Side-chain replacements in a minibinder against a GIY-YIG domain protein

The starting design was a 73-residue helical minibinder that laid its first helix across a GIY-YIG domain-containing protein from Actinomycetes. The structures and binding changes described here came from a computational model, and none was observed experimentally.

Target sequence: MAFTYILECADGSYYVGSTTDLERRVAQHAAGEGAAYTRRRRPVKLAWSMQMDSIAEAYYLEKKLQGWSRAKRRCVVEGRYADLKSNMKE

Starting binder: SEEEERREENIVTLALILFAKYRQTGDREVLKLLIEVLKEARPKDPEHKRIIRRIRNFVRRALKRIANGGEPQ

Predicted starting complex, target first:
């Protein structure tokens, strides 16, 4: 079981990750044990997650979402997929 | 070109998201949007081609199930 996820940080920024244990990973971030980026920007909350067929697929999506703008990641978080289709060149 | 590569990568990424969302929810509006995205997918990268082919095969099966009055799985 694998997940791609997005955390919303205290400053409004997003952190994208992947894991085989979503609950544990989110708890690690909340405790400041996840990554330097999220540690400095606590509290964090789980804004979006998606179960993937494998950790390899979850990691692939993580890397692609990390390359997206904040505006596109916000569309993902809010479920605004038609808006994403309209902006594929960006 | 760099713009064409970015567009291709973005299309594949969106297709993956909608594919996963449809598998989880059976939401036919998500399926409709996925089909629209696949119509625009003209991947040149071999890995992107494999991903898009897999998603297209899934969609074909899902549409056949819907046409036969089956569940959208």

The binder's T13, L14, L16, I17, L18 and A20 covered a largely nonpolar target surface that included M50, Y60, L61, W68, Y81, L84 and M88. Its second helix met target Y81, A82 and K85, and its third met D53, E57 and Y60. Each variant was compared with its parent, the best design up to that point.

The first variant combined R6M and E36D. Binder R6 had hydrogen-bonded to the backbone of target K89 and lain against E90, while binder E36 touched target K85. With these replacements in place, the binder was predicted to underperform the parent. M6 found no steady partner, D36 only grazed K85, and binder R7, N10 and I11 lost contacts with target M88. Methionine cannot donate arginine's hydrogen bond, which may have loosened this end of the helix.

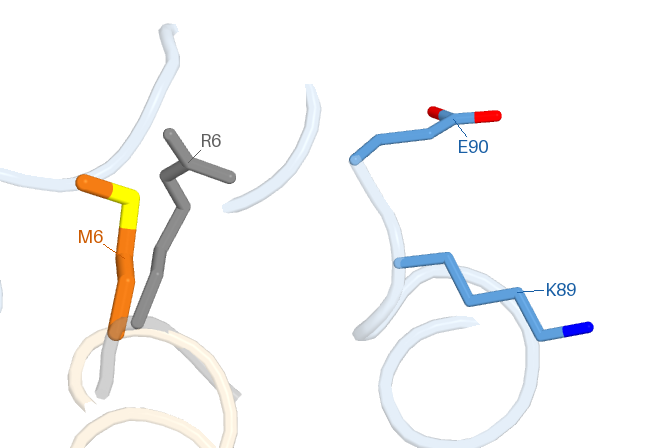
R6M near target K89 and E90, with the old side chain gray, the new one orange and target residues blue. Each close-up shows one of several predicted models, with close polar atoms joined by dashes; the description keeps to bonds found in a majority of the models.

Next came F19K and R23K. Binder F19 had no steady target contact, and R23 formed a salt bridge with target D53. Together they gave an improved predicted affinity and were carried forward. K19 bridged to target D53 and E57, and K23 kept the bridge to D53, although binder R54 lost its own. Placing a positive charge beside this acidic patch was the likely benefit.

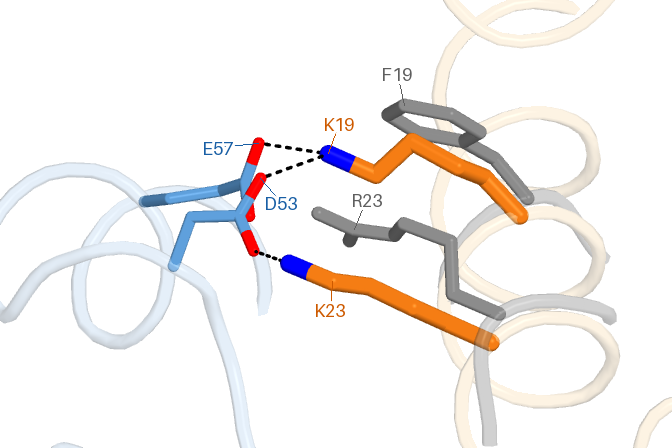
F19K and R23K with target D53 and E57.

E3Q was paired with R6D. In the parent, binder E3 formed a salt bridge with target K89, and R6 rested on target E90. The computed outcome for engagement was a loss. Neither new residue held a contact, and binder R7 and N10 lost interactions around target M88 and K89. Removing one charge pair and putting an acid near E90 could both have contributed.

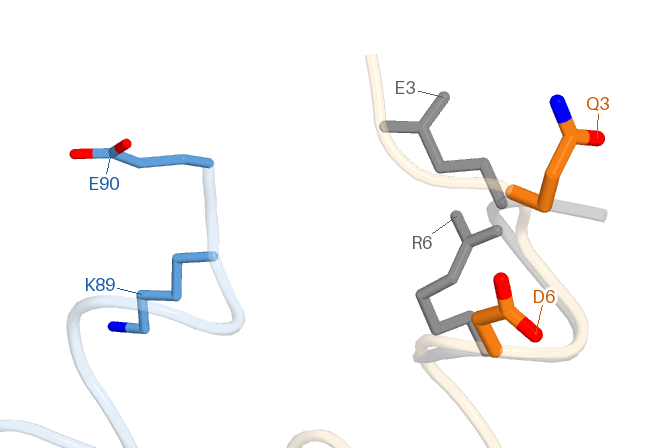
E3Q and R6D near target K89 and E90.

E9S and Y22V replaced a binder glutamate salt-bridged to target K64 and a tyrosine with no steady target contact. The model's verdict for binding was improvement, and both entered the parent. S9 hydrogen-bonded to K64, while V22 made no lasting contact. Trading a salt bridge for a hydrogen bond did not obviously explain the gain.

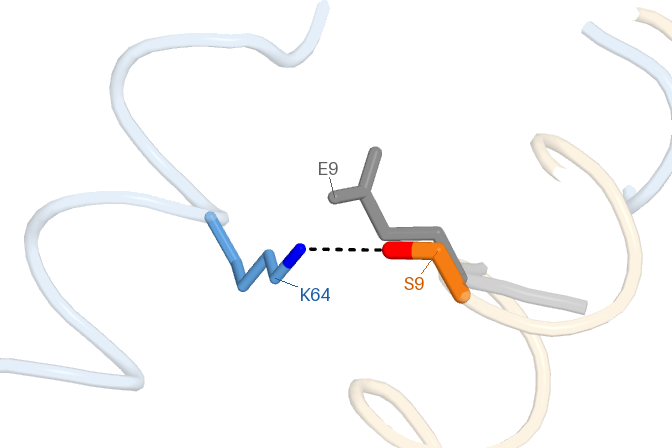
E9S with target K64.

The next variant carried I17M and R54Q. Binder I17 had sat against target L61, W68 and Y81, and R54 only brushed target E57. This binder was expected to hold the target about as tightly as the parent, which was kept. M17 reached target W48, M50 and V76 as well as L61 and W68, but left Y81, and Q54 had no steady partner. Binder E47 and H48 lost contact with target Y60, perhaps offsetting the wider packing.

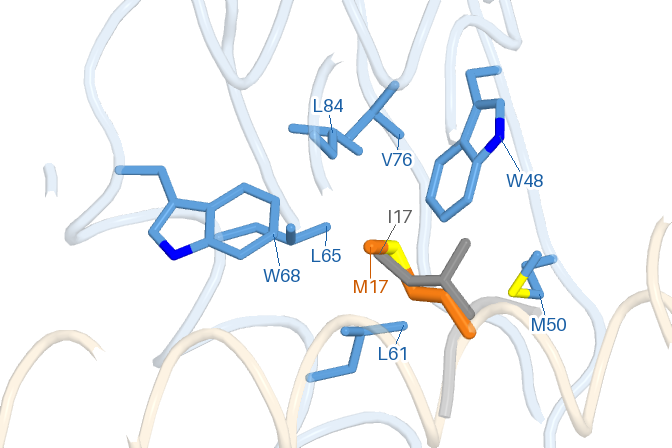
I17M among target W48, M50, L61, L65, W68, V76 and L84.

Q24I and E36D changed binder residues that had barely reached target M50 and K85, respectively. With both in place, the binder appeared in the model to match the parent and did not replace it. I24 settled against target M50 and Q51, while D36 remained marginal. The tolerance of E36D here suggested that R6M had caused the earlier loss, although the parent had since changed.

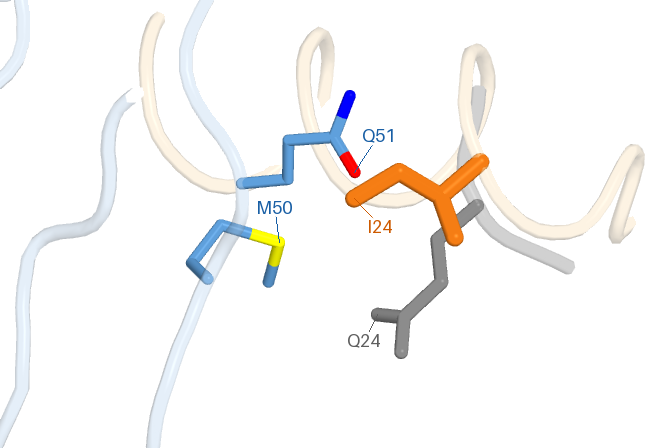
Q24I with target M50 and Q51.

N10E came with V30D. Binder N10 had lain against target W68 and M88, hydrogen-bonding to W68 and the M88 backbone, and V30 touched target Y81. Predicted affinity was roughly conserved, and the parent stayed. E10 kept the packing but exchanged the hydrogen bonds for a salt bridge with target K72, while D30 had no steady contact. The gains and losses may have balanced.

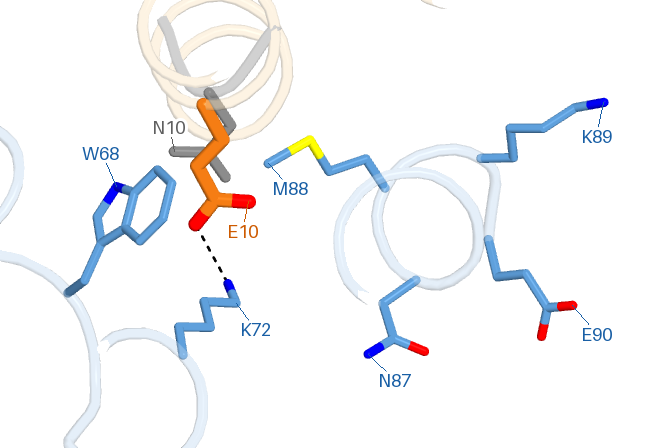
N10E near target W68, K72 and N87 through E90.

E3K and N10D replaced binder E3, by then without a steady target contact, and the same asparagine beside target W68 and M88. The modelled outcome was essentially no change, so neither was kept. K3 found no partner. D10 retained the packing and the W68 hydrogen bond and bridged to target K72, which plausibly compensated for its lost bond to the M88 backbone.

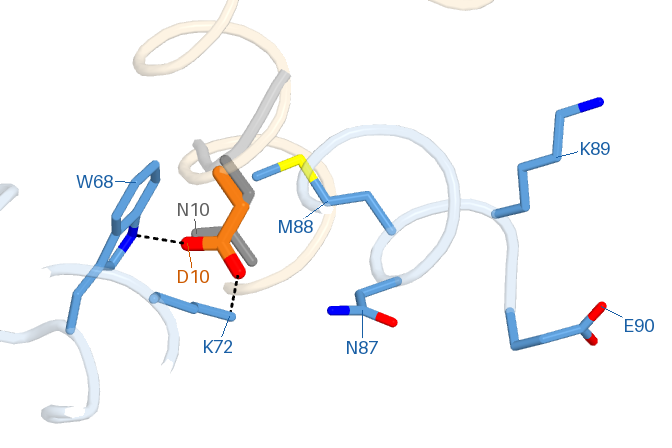
N10D near target W68, K72 and N87 through E90.

N10F was combined with K19H, changing both that hydrogen-bonding asparagine and the binder lysine bridged to target D53 and E57. The predicted verdict was impairment. F10 spread over target W68, K72, L84, N87 and M88 but made no hydrogen bonds, and the mostly uncharged H19 lost the salt bridges. Extra nonpolar contact apparently could not replace the polar interactions.

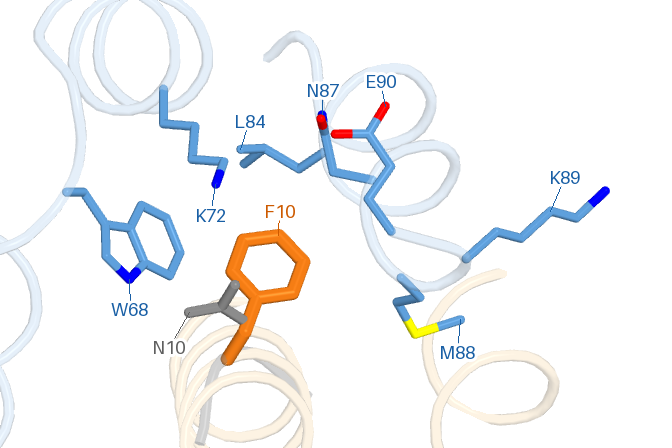
N10F among target W68, K72, L84 and N87 through E90.

N10D then returned with K19F, again altering the binder's links to target W68 and M88 and to D53 and E57. This variant was predicted to bind more loosely than the parent. D10 made the same contacts as before, whereas F19 scarcely reached D53. Because N10D had been tolerated alongside E3K, losing the lysine was the likelier cause.

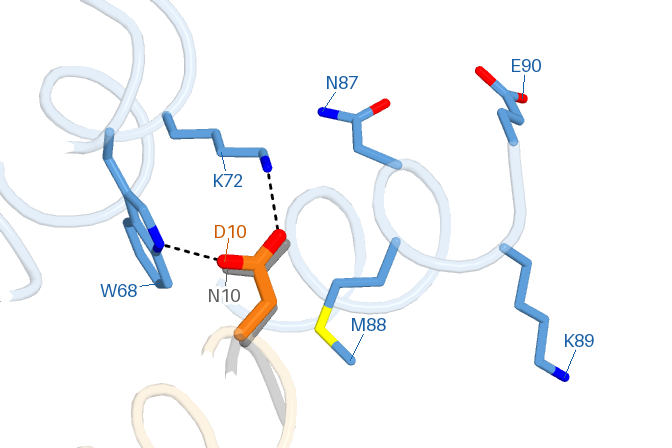
N10D beside target W68, K72 and N87 through E90.

R7I and L16K were tried together. Binder R7 had rested on target M88 and K89, and L16 on target E57 and Y60. With these in place, the binder was predicted to underperform the parent by a wide margin. The model could not place it reliably, so no new contacts could be read. Burying a charge at position 16 was a plausible cause, but R7I could not be excluded.

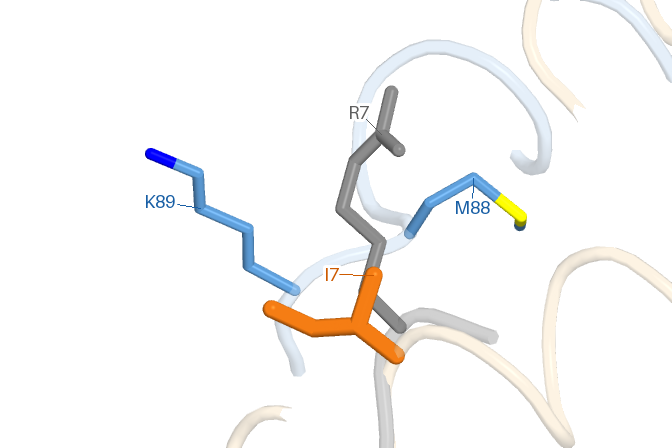
R7I near target M88 and K89, with the variant laid onto the parent's pose.

Q24R and I51L changed a binder glutamine at the edge of target M50 and an isoleucine lying on target Y60. The computed affinity was about the same, and the parent was retained. R24 touched target M50 and Q51, and L51 stayed on Y60. As with Q24I, added contact here brought no evident benefit, suggesting a permissive position.

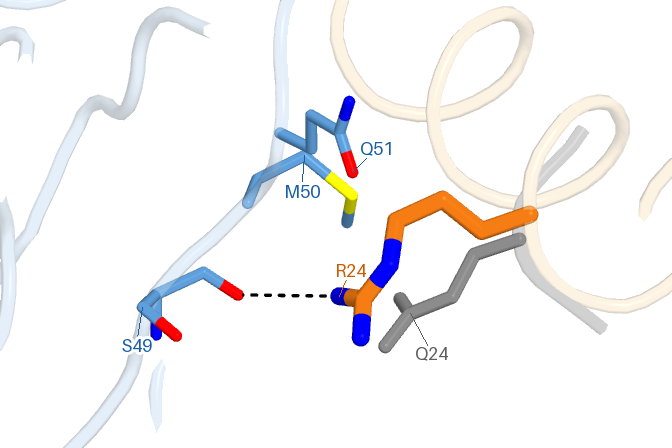
Q24R with target S49, M50 and Q51.

H48D was paired with I51V. Binder H48 had hydrogen-bonded to target Y60, and I51 lay against the same ring. The predicted outcome for engagement was an improvement, and both were carried forward. D48 kept the hydrogen bond and added a salt bridge to target K64, V51 remained on Y60, and binder L16 gained contact with target L61. The new charge pair probably helped, though the smaller valine may also have allowed a closer fit.

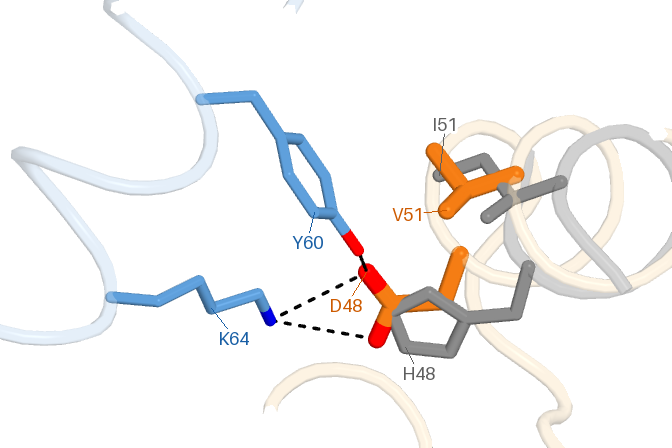
H48D and I51V with target Y60 and K64.

E47Y and D48I replaced binder E47, which rested on target Y60, and the aspartate linked to target Y60 and K64. The model's verdict for binding was impairment. Both new side chains only skimmed Y60, and binder L16 and A20 lost packing on target M52. Losing the polar links may have unsettled the neighboring helix too.

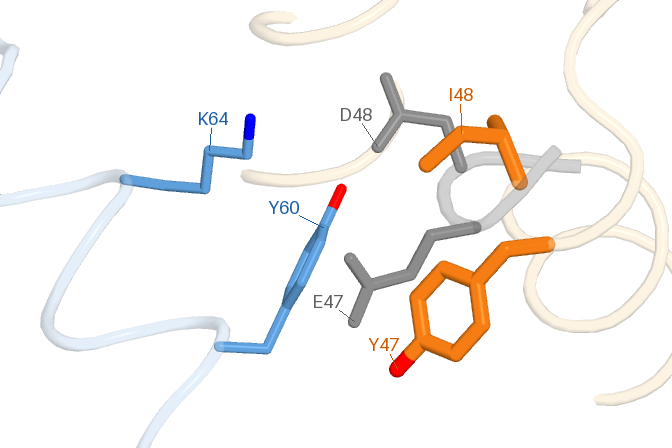
E47Y and D48I with target Y60 and K64.

K23R came with D48W. Binder K23 had bridged to target D53, while D48 engaged target Y60 and K64. This variant was expected to bind much more loosely than the parent. R23 preserved its salt bridge, but the new tryptophan made only glancing contact with Y60 and K64. That pointed to position 48, where a bulky ring had replaced a small acid.

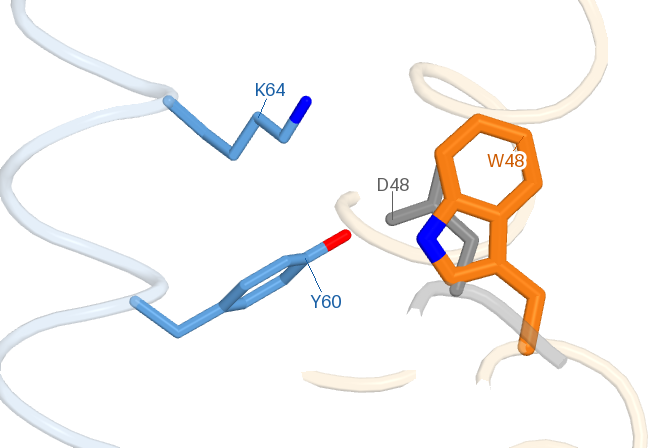
D48W with target Y60 and K64.

N10S and V12E followed. Binder N10 had hydrogen-bonded to target W68 and the backbone of M88 and E90, and V12 lay on target Y60. With the pair in place, the binder was predicted to fall short of the parent. S10 kept the W68 bond but lost those to the backbone, and E12 barely reached Y60. Either the shorter reach of serine or the loss of valine's packing could have been responsible.

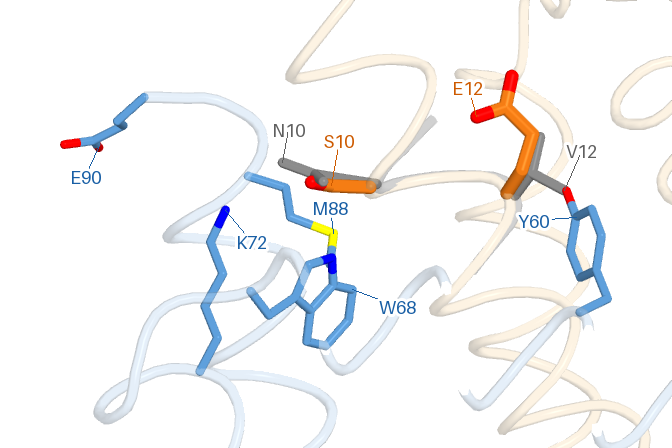
N10S and V12E with target Y60, W68, K72, M88 and E90.

E47T and D48F again changed the binder acids that met target Y60 and, for D48, K64. The predicted affinity was severely compromised. T47 had no steady contact, and F48 lay on Y60 without the hydrogen bond or salt bridge. Binder S9 and T13 gained hydrogen bonds to Y60, but R6, R7 and N10 lost contacts with target M88 and K89. Removal of the aspartate was again a likely contributor.

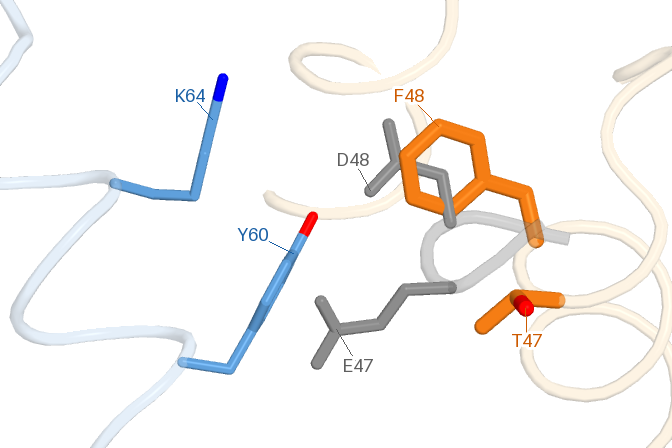
E47T and D48F with target Y60 and K64.

The best design overall carried E9S, F19K, Y22V, R23K, H48D and I51V. It was predicted to bind far better than the start, with a confidently modelled interface.

Final binder: SEEEERRESNIVTLALILKAKVKQTGDREVLKLLIEVLKEARPKDPEDKRVIRRIRNFVRRALKRIANGGEPQ

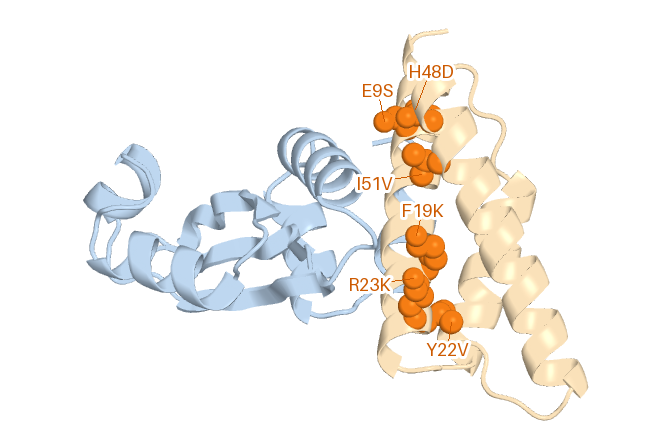
The final complex, with the target pale blue, the binder pale orange and side chains that differ from the start as orange spheres.

The predictions favored a nonpolar helix face, with binder L14, L16, I17, L18 and A20 covering target M50, M52, Y60, L61, W68, Y81, L84 and M88. Around it they favored matched charges: lysine at binder position 19 for target D53 and E57, a basic residue at 23 for D53, and aspartate at 48 for Y60 and K64. They also favored keeping binder R6 and R7 by the target's C-terminal tail, a small polar serine at 9, and asparagine or an acid at 10 beside target W68. Since replacements came in pairs, these individual assignments remained inferences.

The predictions argued against hydrophobic residues at binder position 48, removal of the charge at 19, methionine or an acid at 6 and, less certainly, a charge at 12 or 16. Additional contact at positions 17 and 24 brought no predicted gain, so the model favored keeping the existing nonpolar core and pairing the charges at its rim.